Client: What surface of the target does my binder cover?

Consultant: It lies across a mixed patch of TsaE, a tRNA threonylcarbamoyladenosine biosynthesis protein from Halanaerobium. Helices, strands and loops there present hydrophobic side chains among charged, mostly acidic ones.

Client: Here is the target sequence: MTREELKFISSSAEQSIEFAKKIAAYLDPPSLILLKGELGSGKTLMAQGIASALGYEDEVTSPTFNLVQEYRAAQEIIHMDLYRLDKSEELIEIGFEDYLNRDAVILIEWPEIALSLIPADFIFIEIIKKTNDKREIIISGEGKKAERLVERLFKNVNSRD

And here is my starting minibinder, 91 residues long: MSPETERVHGEVVLKLGRKGYSRLAIKFQRLMRAKKKEVFERLKKEVLEEVRNASDPEYIKLKGEKVFTKEEVEELLEKVEWAAEQVEKEL

Folding the sequences together gives this model.
């Protein structure tokens, strides 16, 4: 889906949050969102923006040590950080597949170990740190539902040539 | 898929992810889920080629990808080929 890949340049934390809110407006829960980027790139800031748009009013921090944080809002939000996992079997031990069955928006930081267990229907967000506060945010979809979301977002954010 | 196939699948995607190869990890996932022989053969060829090149800094495609040692690539290739054979049996 390279033609439907969306690239957005953020110049500030505020712009990143506002873009995350735009993404959230097109979600059709249950939804799976994979967040990839180096440490300090803004993955958790994107998670904050999405959670805020879904009605969660408290601080969002990365659940690096406890792996999974659940946020209670009108739409259930499940926030995972899988960086510390060493084996895919550890996902089974924390009940990862049970979380996938929830009617929720699931946000996964460092998602690659989970790819073996998830359906091929997810939104993939990659954040590339540029200079100072600038970030390149790249959004693509895997699977029909996610691809449709990215296509709709692309049309809303950009006028096509 | 067998538990062993799922474990090897997870090992490969973890190793790729730890070195920043997110897009290759996603391509490998597509390979593991391929249903048509033509798609399977294309993805297998692409995944193996990209893994073979992961020990050569000149082939690094994305910011943040780290080079594998040649030994790491050989081990990874063995796992990818073995896992692909399990999928091929089901085609």
């Amino acid at each position: 889906m390279t033609r439907e890949e969306l690239k957005f340049i953020s110049s500030s934390a505020e712009q990143s949050i506002e873009f995350a809110k735009k993404i959230a407006a097109y979600l059709d829960p249950p939804s799976l969102i994979l967040l990839k980027g180096e440490l300090g790139s803004g993955k958790t800031l994107m998670a904050q923006g999405i959670a805020s748009a879904l009605g969660y009013e408290d601080e969002v921090t990365s659940p690096t040590f406890n792996l999974v944080q659940e946020y209670r809002a009108a739409q259930e939000i499940i926030h995972m950080d899988l960086y510390r996992l060493d084996k895919s079997e550890e996902l089974i031990e924390i009940g990862f597949e049970d979380y996938l069955n929830r009617d929720a928006v699931i946000l996964i930081e460092w998602p690659e170990i989970a790819l073996s267990l998830i359906p091929a229907d997810f939104i993939f967000i990659e954040i590339i740190k540029k200079t100072n506060d600038k970030r390149e945010i790249i959004i693509s979809g895997e699977g029909k539902k996610a691809e449709r979301l990215v296509e709709r977002l692309f049309k809303n954010v950009n006028s096509r040539d | 898929m067998s538990p062993e196939t799922e474990r090897v699948h997870g090992e490969v995607v973890l190793k790729l992810g730890r070195k920043g190869y997110s897009r290759l990890a996603i391509k490998f996932q597509r390979l593991m889920r391929a249903k048509k022989k033509e798609v399977f053969e294309r993805l297998k060829k692409e995944v193996l080629e990209e893994v073979r090149n992961a020990s050569d800094p000149e082939y690094i495609k994305l910011k943040g990808e780290k080079v594998f040692t040649k030994e790491e690539v050989e081990e990874l290739l063995e796992k990818v080929e073995w896992a692909a054979e399990q999928v091929e049996k089901e085609l």

Consultant: Its first two helices form most of the interface. All structures and binding outcomes here come from computation, not from laboratory measurement.

Client: Does Arg7Tyr/Arg18Trp improve binding to the target?

Consultant: No, it is predicted to make binding far worse. Binder Arg18, in the first helix, forms a salt bridge with target Asp86 and hydrogen bonds to the backbone of Tyr83 and Leu85, while binder Arg7 only grazes target Glu89. The variant has no reliable placement. Tryptophan cannot reproduce that charged network, a plausible cause, though this round doesn't separate the changes.

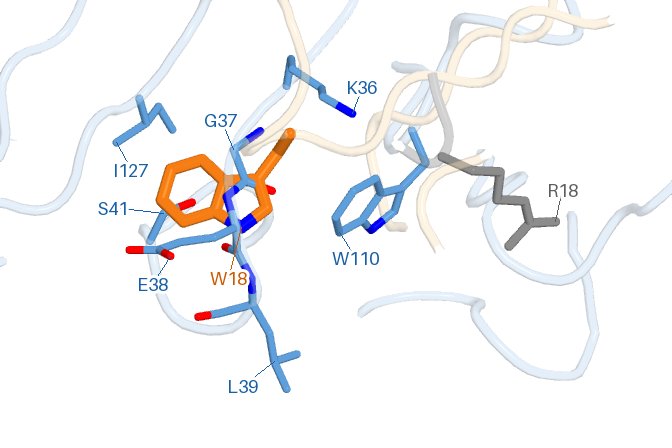
Arg18Trp is overlaid on the earlier pose near target Lys36, Glu38 and Trp110, with the old side chain gray, the new one orange and target residues blue. Throughout, dashed lines are the polar contacts of just the one model drawn; the text counts only contacts that most of the models share.

Client: Would ordering Arg30Tyr give me a better binder than I have now?

Consultant: No, a worse one is expected. Arg30, in the binder's second helix, rests against target Glu142 and pairs with its charge. Tyrosine's contacts are uncertain, but a neutral ring cannot keep that salt bridge.

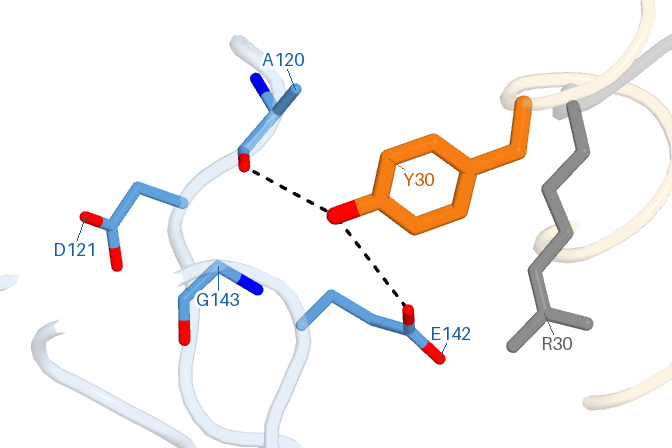
Arg30Tyr is shown with target Ala120, Asp121 and Glu142.

Client: What's the binding verdict on Val13Lys/Gly17His?

Consultant: Unfavorable, with much weaker predicted binding. In the first helix, Val13 leans on target Glu112, and Gly17 hydrogen bonds through its backbone to target Lys36. No dependable pose emerges afterward. Either larger side chain might crowd this close approach.

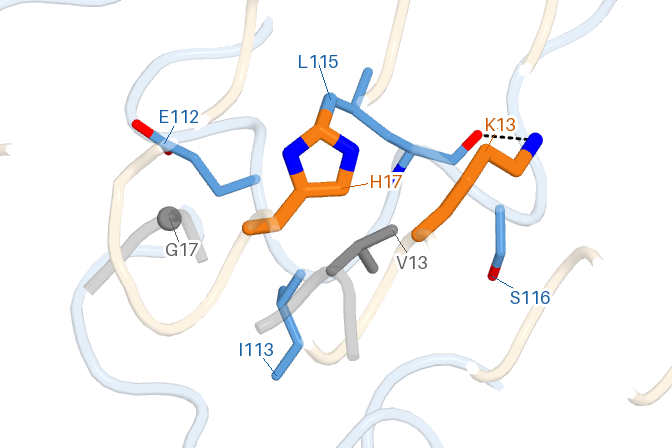
Val13Lys and Gly17His appear with target Glu112, Ile113, Leu115 and Ser116.

Client: Would swapping the current lead for Gly20Ala improve our hit?

Consultant: No, it is a predicted setback. Binder Gly20 sits in a loop without a steady target contact, and the variant's placement is unclear, so contacts don't explain this. The turn may need a backbone shape that glycine adopts more easily.

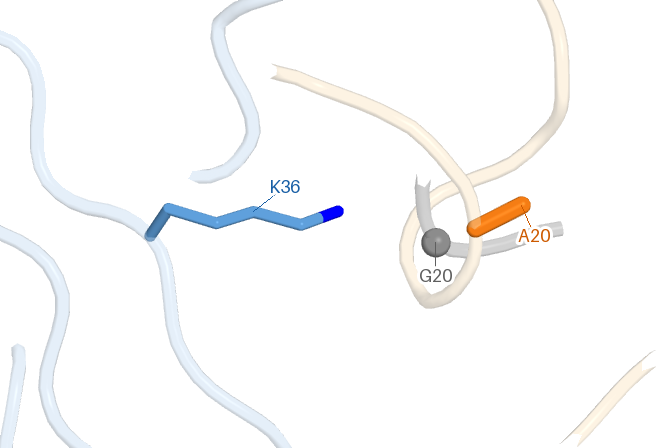
Gly20Ala is overlaid on the earlier pose beside target Lys36.

Client: If you tried Ile26Met, what would you anticipate?

Consultant: A decline in modelled binding. Ile26, in the second helix, nestles against target Leu115, Phe122 and Phe124. Methionine is hydrophobic too, yet yields no trustworthy pose. Perhaps this patch prefers isoleucine's branched, less flexible shape.

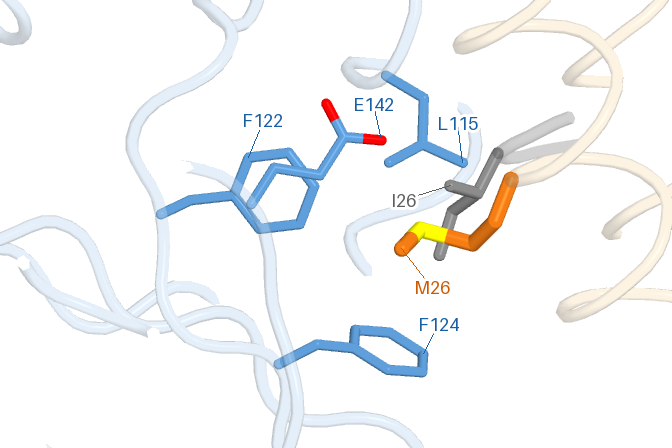
Ile26Met is shown with target Leu115, Phe122 and Phe124.

Client: Does Arg7Leu improve binding?

Consultant: No, predicted binding worsens. Binder Arg7 only brushes target Glu89, and the variant cannot be placed with confidence. So light a contact explains little, although attraction between opposite charges may matter.

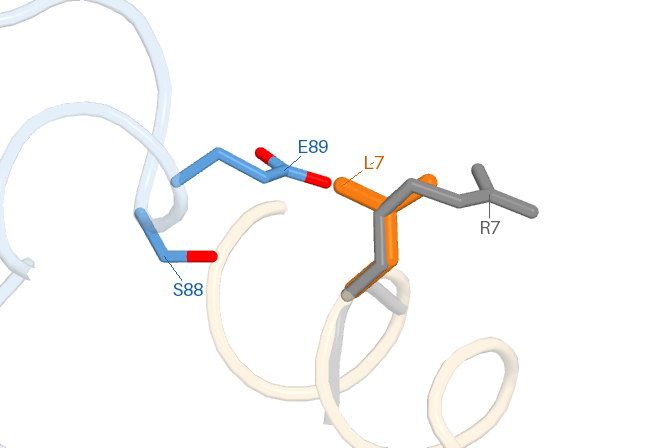
Arg7Leu is overlaid on the earlier pose near target Ser88 and Glu89.

Client: Would ordering Arg7Gln/Arg30Lys get me a better binder?

Consultant: No, the prediction is a worse binder, with unresolved contacts. Glutamine removes the charge near target Glu89. Lysine keeps the charge that pairs with target Glu142, but has less reach than arginine. Either change could be responsible.

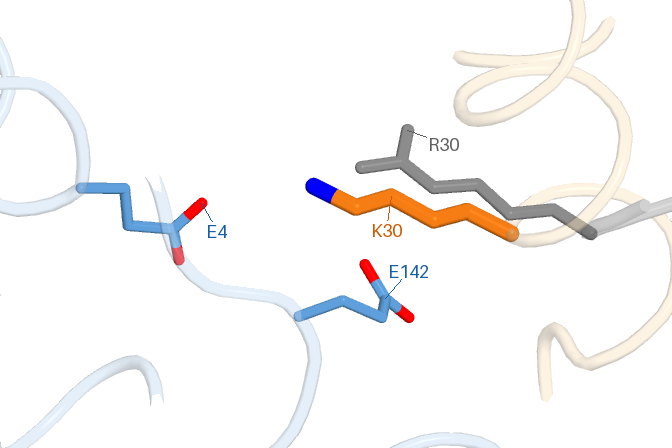
Arg30Lys appears with target Glu4 and Glu142.

Client: What's the verdict on Arg18Met/Arg33Lys?

Consultant: Unfavorable: computed binding weakens, and the pose is uncertain. Methionine cannot supply binder Arg18's salt bridge or side-chain hydrogen bonds. Arg33, in the second helix, bonds to the target backbone at Leu115 and Ile118 and touches Ala120, an arrangement lysine may struggle to span. Their separate costs are unknown.

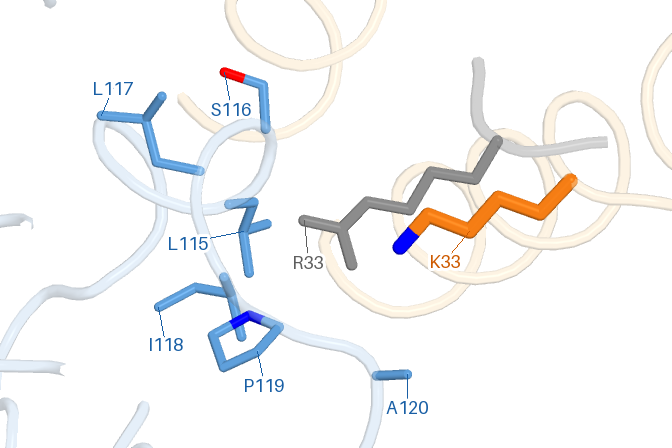
Arg33Lys is shown with the target stretch from Leu115 to Ala120.

Client: Would replacing the current lead with Arg7Ser improve our hit?

Consultant: No, expect a setback. Arginine's faint contact with target Glu89 gives way to an unreliable pose. Since small, polar serine and hydrophobic leucine both fare worse, the missing positive charge is a reasonable suspect.

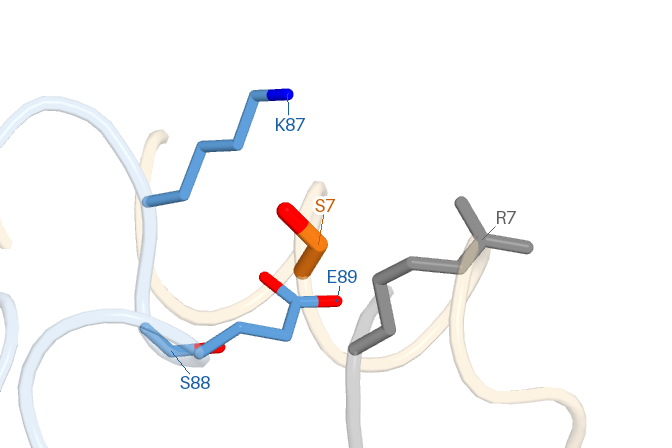
Arg7Ser is overlaid on the earlier pose near target Lys87, Ser88 and Glu89.

Client: What would you anticipate from Gly17Asn?

Consultant: A predicted decline. Binder Gly17 offers its backbone to target Lys36, whereas the asparagine variant has no convincing placement. A side chain may obstruct that approach, which would also fit the round with histidine here.

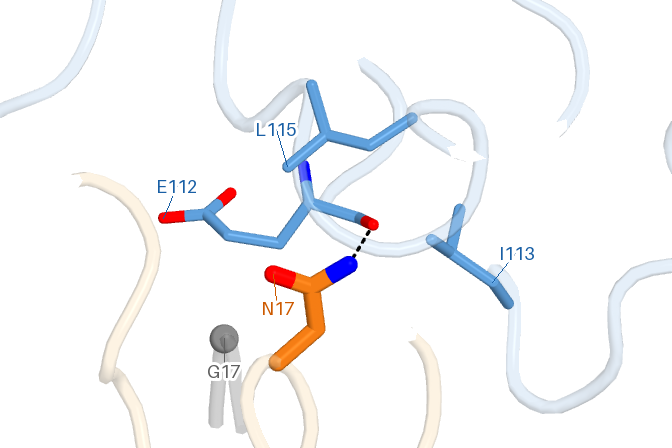
Gly17Asn appears with target Glu112, Ile113 and Leu115.

Client: Does Gln29Ser improve binding?

Consultant: Yes, the predicted gain is large, and it replaces the starting design as the current lead. Gln29, in the second helix, presses on target Leu115 and hydrogen bonds to its backbone, while serine scarcely reaches it. Elsewhere, binder Val13 gains contact with Leu115, and binder Ser22 stops packing against target Lys36. The shorter side chain may let the helices settle better, outweighing the lost bond.

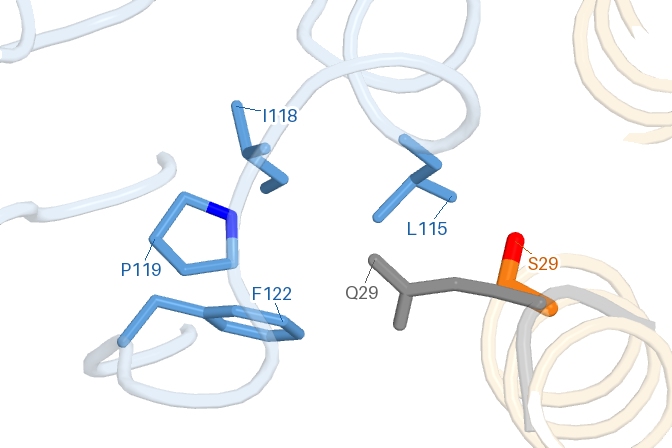
Gln29Ser is shown with target Leu115, Ile118, Pro119 and Phe122.

Client: Would ordering Val13Ala on top of that give me a better binder?

Consultant: Yes, a better one is predicted, so the change carries forward. Alanine keeps valine's contacts with target Glu112 and Leu115, while binder Arg18 loses its bond to the backbone of target Tyr83. Those contacts don't explain the gain, though less bulk or alanine's preference for helices might.

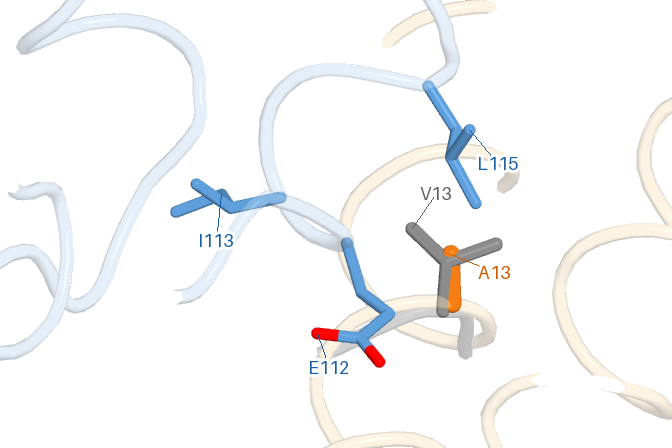
Val13Ala appears with target Glu112, Ile113 and Leu115.

Client: What's the binding verdict on Glu6Arg?

Consultant: Indifferent, with no real change predicted. This first-helix position trades a backbone hydrogen bond to target Ser116 for packing against Leu117. The exchange seems about even, and the current lead keeps Glu6.

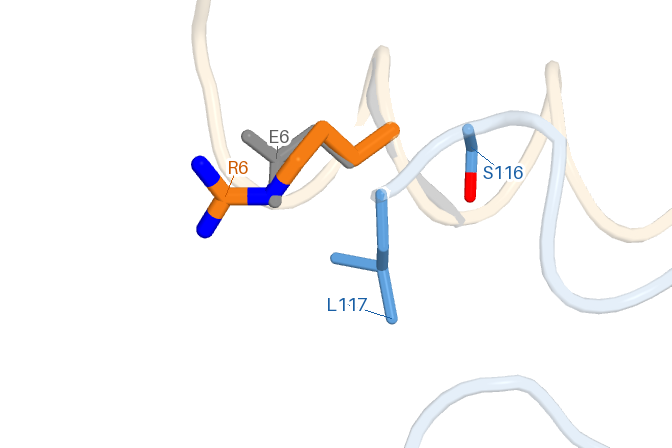
Glu6Arg is shown with target Ser116 and Leu117.

Client: Would swapping the current lead for Ser22Asp/Lys63Arg improve our hit?

Consultant: No, it is a large predicted setback. Ser22, in the second helix, hydrogen bonds to target Glu112 and touches Phe124. Aspartate keeps the latter contact, meets target Leu115 and forms a salt bridge with Lys36, but puts negative charge beside Glu112. In a binder loop, position 63 trades packing on target Ile128 for salt bridges with Glu5 and Glu126.

The pose shifts too. Binder Ala13 leaves target Glu112 and Leu115 for Ser116, and binder Leu14 loses target Asp86, while binder Arg23 and Ala25 reach target Ser140 and Leu115, respectively. Repulsion may outweigh the new salt bridges, but neither change is isolated.

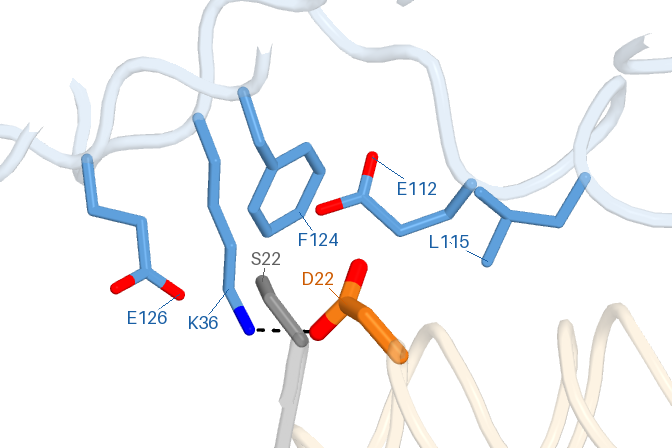
Ser22Asp appears with target Lys36, Glu112, Leu115 and Phe124.

Client: If you tried Gly10Ser/Lys63Pro, what would you anticipate?

Consultant: An improvement in predicted binding, and both changes join the current lead. Gly10, in the first helix, skims target Ile113 and Ser116, whereas serine hydrogen bonds to Ile113's backbone. Proline retains lysine's contact with target Ile128 and may stiffen the binder loop. Either or both could help.

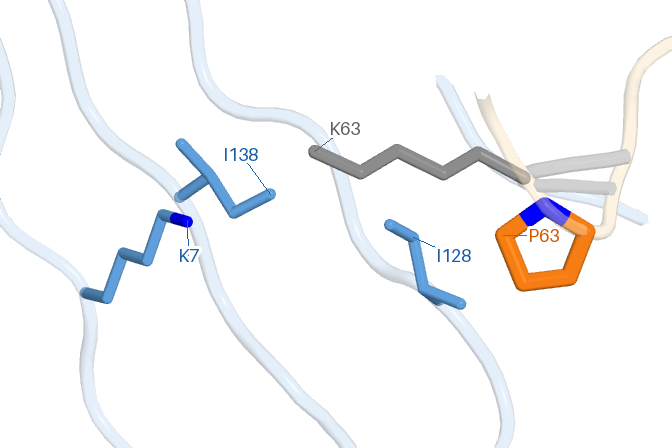
Lys63Pro is shown with target Lys7, Ile128 and Ile138.

Client: Does His9Met/Ala13Ser improve binding?

Consultant: No, modelled binding gets worse. In the first helix, methionine touches target Ser116 as histidine does, while Ser13 keeps target Glu112 but loses Leu115. Binder Ser10 and Arg18 gain hydrogen bonds to target Ser116 and the Tyr83 backbone, respectively, but binder Ser22 loses target Phe124. Reduced packing may be the cost, though it can't be assigned to one change.

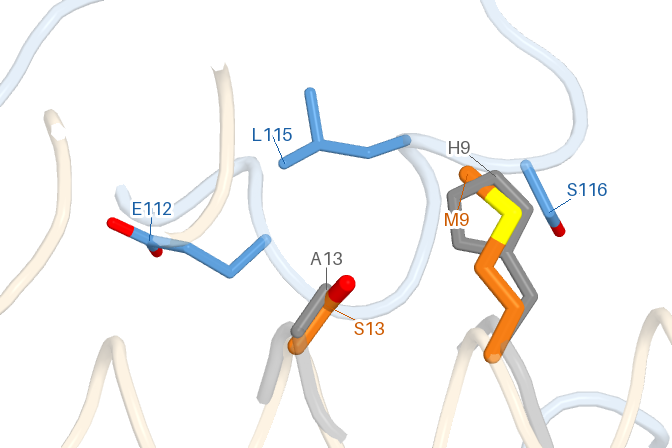
His9Met and Ala13Ser appear with target Glu112, Leu115 and Ser116.

Client: Which design comes out best overall?

Consultant: The one carrying Gly10Ser/Val13Ala/Gln29Ser/Lys63Pro, with a confidently modelled interface and far better predicted binding than the start. Its sequence is: MSPETERVHSEVALKLGRKGYSRLAIKFSRLMRAKKKEVFERLKKEVLEEVRNASDPEYIKLPGEKVFTKEEVEELLEKVEWAAEQVEKEL

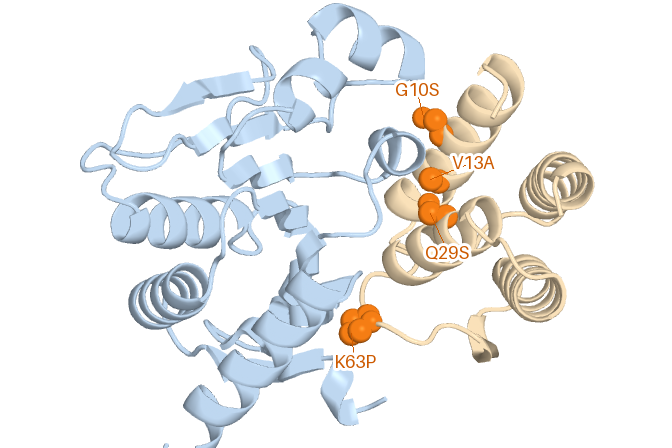
The whole final complex shows the target in pale blue and the binder in pale orange, with side chains that differ from the start as orange spheres.

Client: So what does this target want from a binder?

Consultant: The predictions favor a hydrophobic center ringed by arginines. Binder Ile26 covers target Leu115, Phe122 and Phe124, and binder Leu14 meets target Ile113 and Asp86. In the final model, the binder's arginines pair with target acids: Arg7 with Glu89, Arg18 with Asp86, Arg23 with Glu5 and Glu126, and Arg30 and Arg33 with Glu142. The roles of Leu14 and Arg23 rest on contacts alone.

They also favor small binder residues: alanine at 13, glycine at 17 and 20, and serine at 29, with Ser22 hydrogen bonding to target Lys36 and Glu112. Ser10 and Pro63 are supported as a pair. They argue against replacing those arginines, exchanging Ile26 for methionine, adding bulk at 17 or 20 and, more tentatively, putting a polar side chain at 13 or a negative charge beside target Glu112.